# Editing a minibinder against an Alsobacter response regulatory domain

The target was a response regulatory domain-containing protein from Alsobacter.

Target sequence: MMQHILMVDDDPFMGELAKGFLSGPETEVHGALSGEEAVRAMQSRRFDLVVTDIDMGKLDGLSLIRHIRSSATHASVPVLVVSGRKDLHAIDMARSLGASSFVSKPVNWRLLPYKVRELLTQTEARSVA

Starting binder, 63 residues: MEATIQMIEHRISVIKFLTRRFLRKAREGDTEQARLVASFIKLAVEILEDLIRKLEREIREAN

Backbone model:
């Protein structure tokens, strides 16, 4: 069963890294360069995980979390937040808005696939219920 | 075995993409970004090596 990840970051290179390092035989990665683009992508298909940078364009990442949790189709999707820790207020706000997990910058691309797999396994287990 | 070959093809395409970016950053004189991209090339090569070992095991087991 193919799982779909949405990687939201305003740097196109981050999207290409995600496609390169998080994709696999059962996993496809899609990029979005903004919260608005991410919302459009979620209208076109379902995703099993959303990874978003909350440092992009001020509150754009936080607005995305709020949108996801109020969404008819994605309200329960895991959201992995990438944050530069310097903004602890934004991290706390993301948690209160419903973020599922957090990864600090700089991103460890050797370890990120394991965190992603963990979150996808949680989604898979909930689907079986 | 076919799935492993597809993963190898994907890894090679990632290495090619990263190499083009490395050369671009180097031509621009952005040595900090060039070093960063080089670290991703290193990681991609390590993954390719693991995939090659996996393919070797699959060939051995199929025979």
């Amino acid at each position: 069963m193919m799982q779909h990840i949405l990687m939201v970051d305003d740097d196109p290179f981050m999207g290409e890294l995600a496609k390169g390092f998080l994709s696999g035989p059962e996993t496809e990665v899609h990029g979005a360069l903004s919260g608005e683009e991410a919302v459009r992508a979620m209208q076109s298909r379902r995703f099993d995980l959303v990874v978003t940078d909350i440092d992009m364009g001020k509150l754009d990442g936080l607005s995305l979390i709020r949108h996801i949790r109020s969404s008819a189709t994605h309200a329960s999707v895991p959201v992995l937040v990438v944050s530069g820790r310097k903004d602890l207020h934004a991290i706390d706000m993301a948690r209160s808005l419903g973020a599922s997990s957090f990864v600090s910058k700089p991103v460890n691309w050797r370890l990120l696939p394991y965190k992603v797999r963990e979150l996808l396994t949680q989604t898979e287990a909930r689907s079986v219920a | 075995m076919e799935a492993t070959i597809q993963m190898i093809e994907h890894r090679i395409s990632v290495i090619k993409f990263l190499t083009r970016r490395f050369l671009r950053k180097a031509r621009e004189g952005d040595t900090e970004q060039a070093r960063l991209v080089a670290s991703f090339i290193k990681l991609a090569v390590e993954i390719l090596e693991d995939l090659i070992r996996k393919l070797e095991r699959e060939i051995r087991e199929a025979n």

All structures and binding outcomes here were computed, and none has been checked by experiment.

## 1. F to K at position 17

The binder's F17, on helix 1, rested against the target's F13 and E16. With K there, the predicted association seemed to hold. The lysine only grazed E16, while the binder's R21 gained a salt bridge to E16 and its V37 reached F13, perhaps offsetting the lost ring. The starting design remained the current lead.

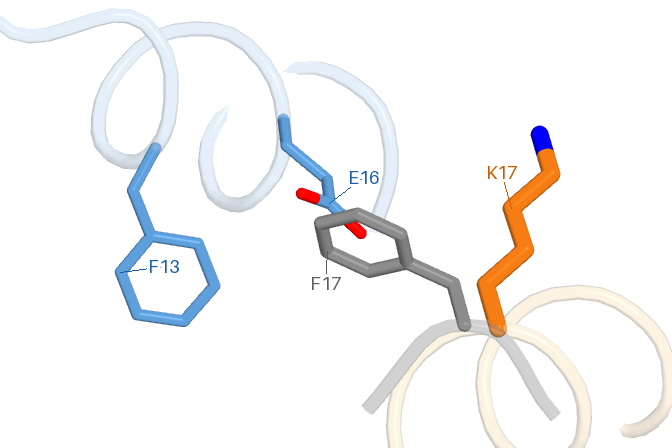
F to K at position 17 near the target's F13 and E16, with the old side chain gray, the new one orange and target residues blue. These views use one predicted model apiece and draw its polar contacts as dashes; the text counts only contacts that most of the models share.

## 2. A to E at position 44

The binder's A44, on helix 2, sat against the target's F21. With glutamate, predicted binding fell sharply. The complex could no longer be modelled reliably, possibly because a larger, charged side chain fitted poorly beside that nonpolar ring.

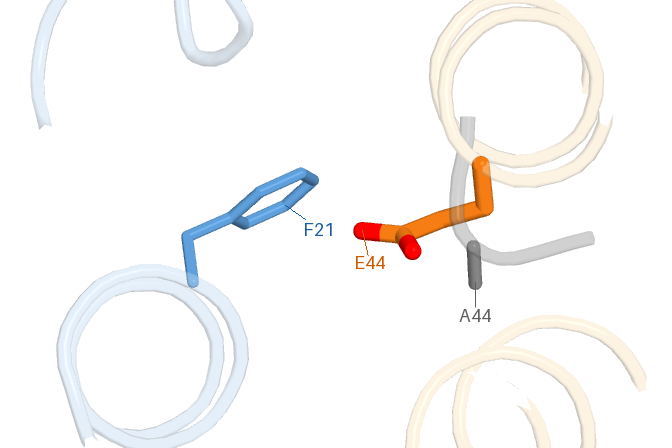
A to E at position 44, with the target's F21.

## 3. V to T at position 14

The binder's V14, on helix 1, touched the target's G20. Predicted binding with threonine held. T14 kept the contact and hydrogen-bonded to G20's backbone, and the binder's H10 reached the target's S23. The new bond may only have repaid the cost of taking a hydroxyl out of water. The edit was not kept.

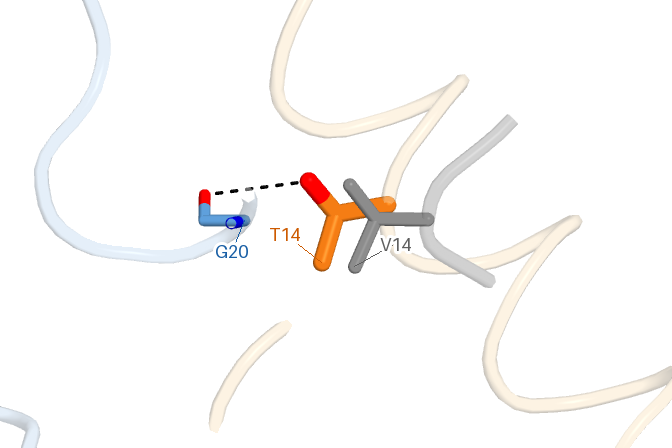
V to T at position 14, with the target's G20.

## 4. V to F at position 14

This edit replaced the same valine, whose contact was the target's G20. The variant was predicted to bind far more strongly than the current lead, and took its place.

F14 spanned the target's L17, G20 and F21. Elsewhere, the binder's V37 gained contact with the target's F13, while its A44 lost touch with the target's F21. Glycine has no side chain, so G20 probably leaves a hollow on the target helix that a flat ring fills better than valine.

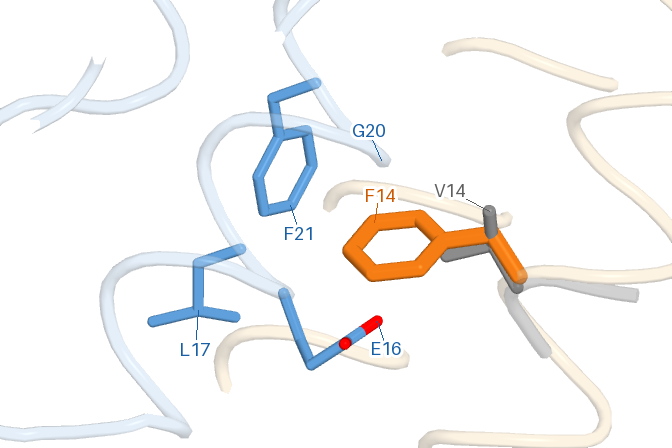
V to F at position 14, with the target's E16, L17, G20 and F21.

## 5. R to V at position 11

The binder's R11, on helix 1, hydrogen-bonded to the backbone of the target's G20. Going by the prediction, valine made the binder superior to the current lead, so it was carried forward alongside F14. V11 had no consistent contact with the target, leaving the gain unexplained by contacts.

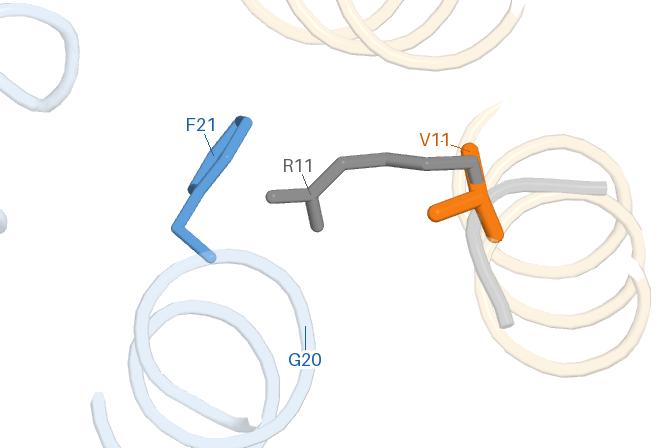
R to V at position 11, with the target's G20 and F21.

## 6. L to M at position 18

The binder's L18, on helix 1, lay against the target's F13. With methionine, the modelled association deteriorated greatly. M18 lost F13 and only brushed the target's L17. Both side chains are hydrophobic, so leucine's branched shape probably mattered.

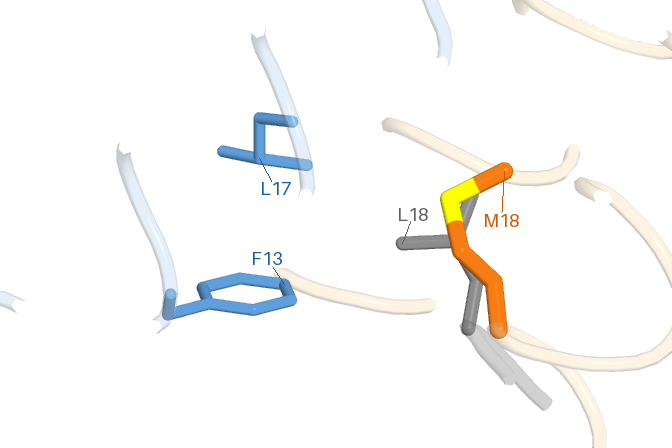
L to M at position 18, with the target's F13 and L17.

## 7. L to D at position 43

The binder's L43, on helix 2, nestled among the target's F21, W109 and R110. Aspartate diminished predicted binding.

D43 still met F21 and formed a salt bridge with R110, but lost W109. The binder's A44 and E46 added packing against the target's F21 and R110 respectively, while its A3 left the target's P25. The salt bridge apparently could not make up for placing a charge in an aromatic pocket.

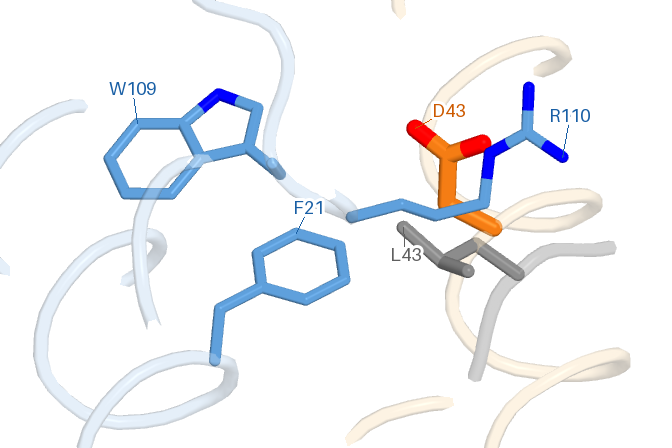
L to D at position 43, with the target's F21, W109 and R110.

## 8. E to S at position 46

The binder's E46, on helix 2, formed a salt bridge with the target's R110. Predicted binding with serine held, although S46 hardly reached R110. The bridge probably contributed little, as is common for ion pairs exposed to water. The current lead kept E46.

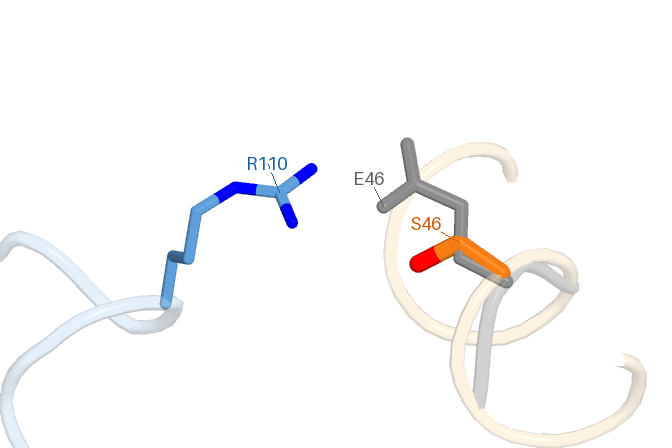
E to S at position 46, with the target's R110.

## 9. F to Q at position 17

In the current lead, the binder's F17 still touched the target's F13 and E16. The glutamine variant was predicted to bind about as strongly, and was not adopted. Q17 only skimmed E16, and no other contacts appeared, suggesting that the ring was dispensable.

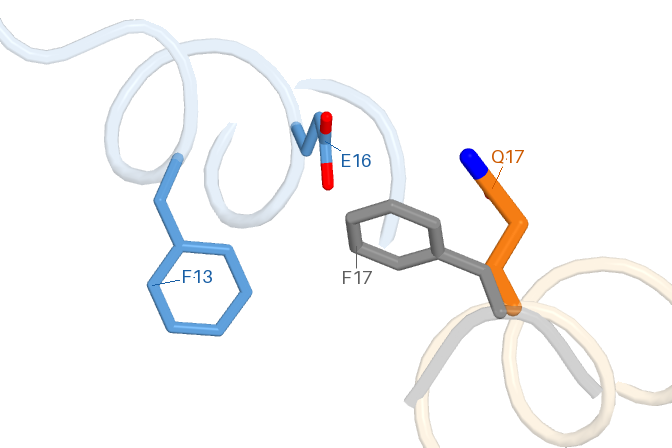
F to Q at position 17, with the target's F13 and E16.

## 10. F to Y at position 14

The binder's F14 covered the target's L17, G20 and F21. In predicted binding, tyrosine left the binder far inferior to the current lead. No trustworthy arrangement of the complex emerged. Tyrosine adds only a hydroxyl, so the ring's tip may have sat somewhere too tight or too nonpolar to accept one.

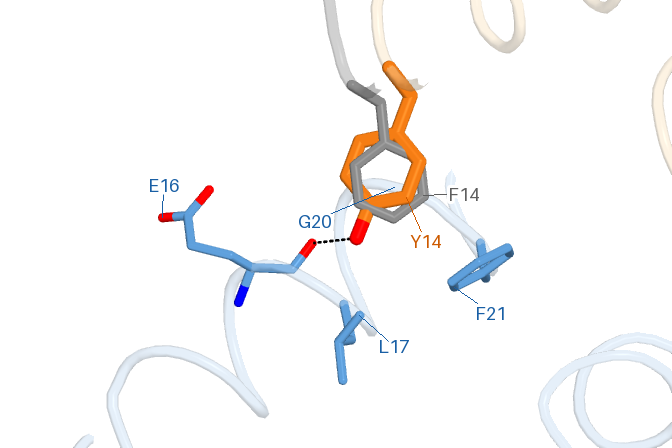
F to Y at position 14, with the target's E16, L17, G20 and F21.

## 11. A to I at position 3

The binder's A3, near the start of helix 1, touched the target's loop residue P25. With isoleucine, the modelled association seemed to hold. I3 met the same proline and nothing new, so extra bulk probably had little to bury at this edge. Alanine stayed.

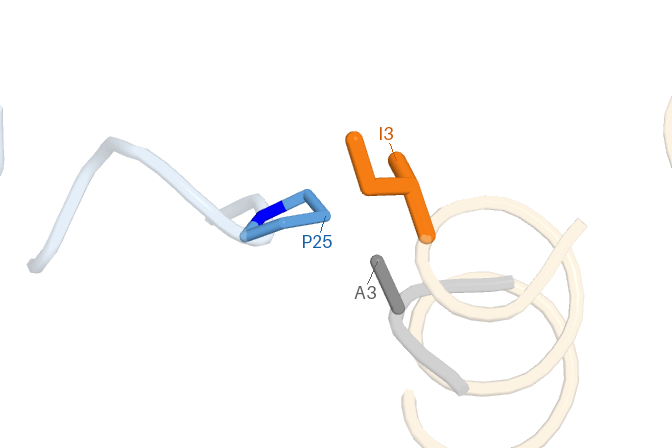
A to I at position 3, with the target's P25.

## 12. E to D at position 46

This edit shortened the binder's E46, which paired with the target's R110. Predicted binding was preserved. D46 kept the salt bridge, but given the serine result, the position was probably just tolerant. The current lead did not change.

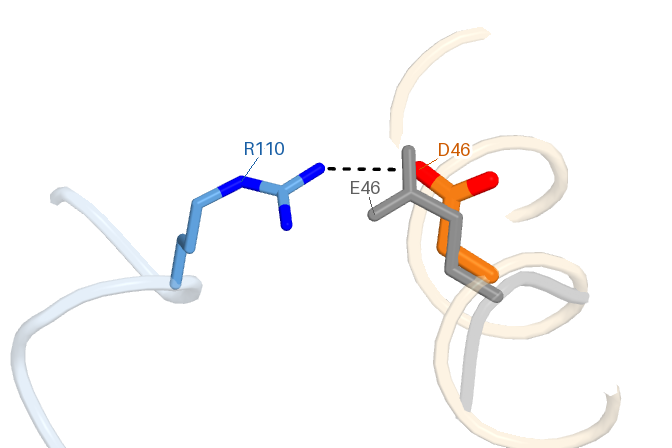
E to D at position 46, with the target's R110.

## 13. F to L at position 17

Here leucine replaced the binder's F17, the ring beside the target's F13 and E16. Predicted binding held. The leucine leaned on E16 without reaching F13. Charged, polar and aliphatic replacements had all fared alike, suggesting that little depended on this side chain. F17 was retained.

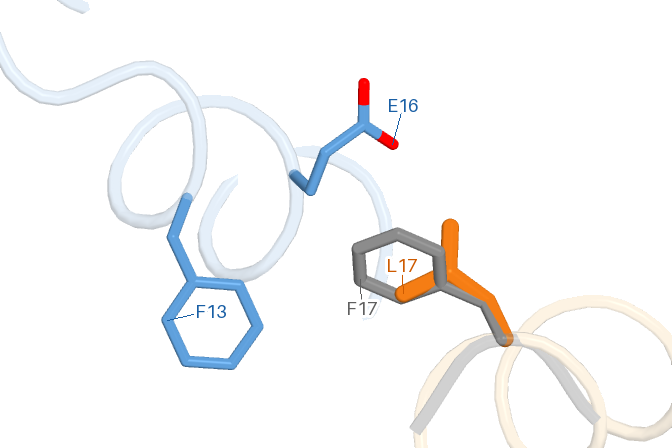
F to L at position 17, with the target's F13 and E16.

## 14. R to F at position 21

The binder's R21, on helix 1, lay along the target's F13. The phenylalanine variant was predicted to bind less strongly than the current lead. The new ring also touched F13, so the contact partners do not explain the drop. Arginine's positive charge may have suited the face of F13 or the nearby target residue E16.

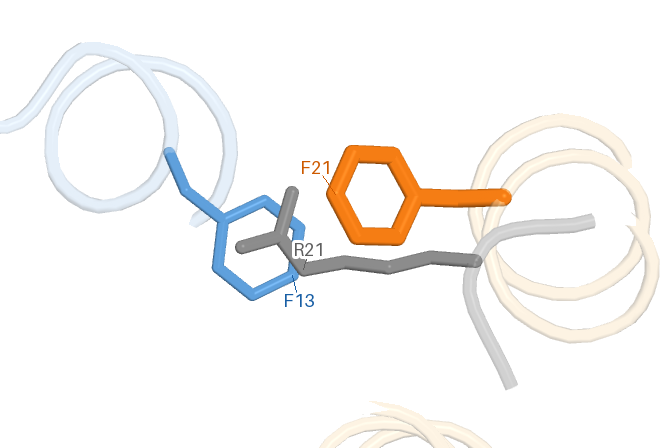
R to F at position 21, with the target's F13.

## 15. L to Q at position 43

The binder's L43 contacted the target's F21, W109 and R110. By the prediction, glutamine made the binder inferior to the current lead.

Q43 touched F21 and R110 and hydrogen-bonded to the backbone of W109 and R110, but no longer packed against W109. The binder's A44 gained contact with the target's F21, and its E46 and I47 with R110, while its M7 left the target's G24. As with aspartate, new polar bonds seemed a poor trade for covering the tryptophan.

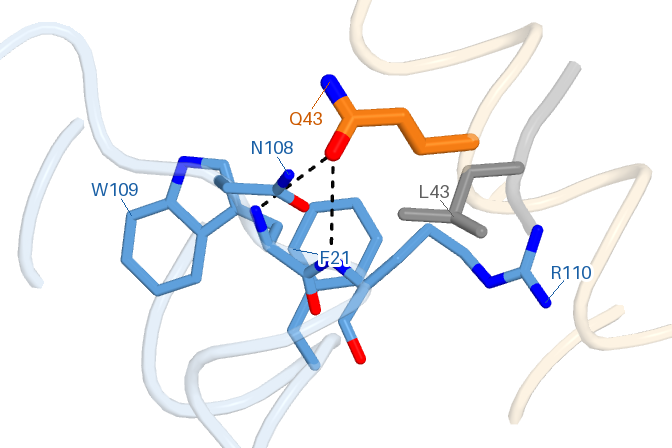
L to Q at position 43, with the target's F21, N108, W109 and R110.

## 16. F to M at position 14

The binder's F14 bridged the target's L17, G20 and F21. With methionine, the modelled association deteriorated steeply. M14 kept G20 and F21 but missed the target's L17. A slender, flexible chain presumably could not fill the hollow as the ring had.

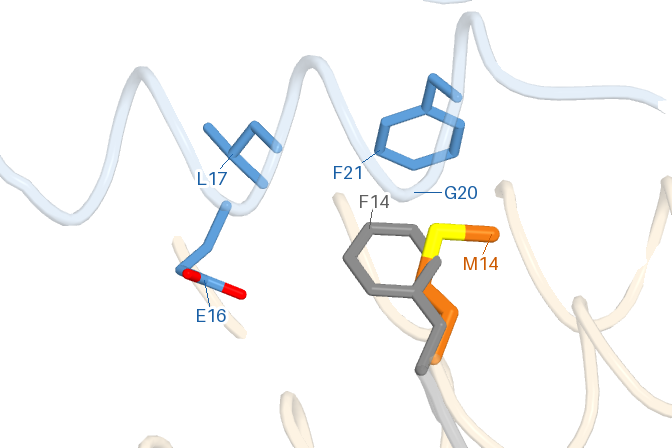
F to M at position 14, with the target's E16, L17, G20 and F21.

## 17. L to H at position 43

This edit replaced the binder's L43 amid the target's F21, W109 and R110. Predicted binding was preserved, and the current lead stayed as it was. H43 kept all of leucine's partners. Histidine is polar too, so what set it apart from aspartate and glutamine was probably that its ring still covered W109.

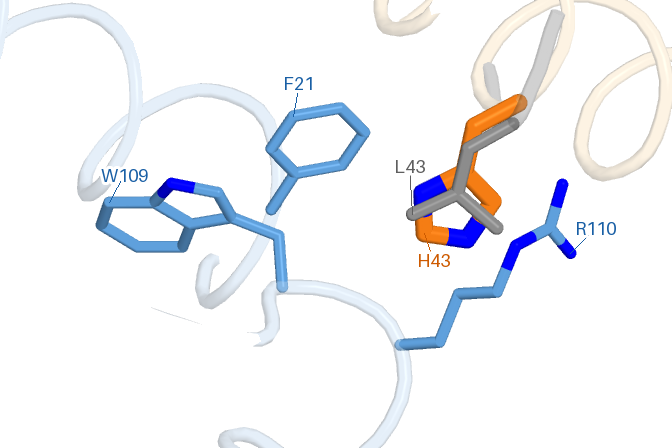
L to H at position 43, with the target's F21, W109 and R110.

## The final design

The best design was variant 5, carrying V to F at position 14 and R to V at position 11. Its interface was modelled with confidence, and it was predicted to bind far better than the starting design.

Final binder: MEATIQMIEHVISFIKFLTRRFLRKAREGDTEQARLVASFIKLAVEILEDLIRKLEREIREAN

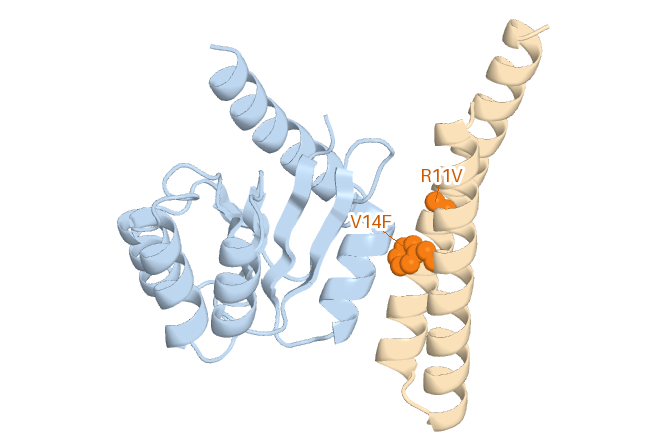
The whole final complex, with the target pale blue, the binder pale orange and the side chains that differ from the start as orange spheres.

## What this target wants

The predictions favored well-fitted packing along the target helix bearing F13, L17, G20 and F21, and against its loop residue W109. Binder position 14 did best with phenylalanine over G20. Position 18 preferred leucine against F13, and position 43 needed a side chain covering W109, either leucine or histidine. Arginine beat phenylalanine at binder position 21, and valine beat arginine at 11.

Binder positions 3, 17 and 46 tolerated every replacement tried. The binder's H10, hydrogen-bonded to the backbone of the target's K19 and G20, was never edited. Nor were its F40 and I47, which both touched the target's F21, so their importance was untested.

The predictions argued against tyrosine or methionine at binder position 14, methionine at 18, aspartate or glutamine at 43, and glutamate at 44. Added hydrogen bonds and salt bridges brought no predicted gain, so the better bet was to fit the target's nonpolar surface closely.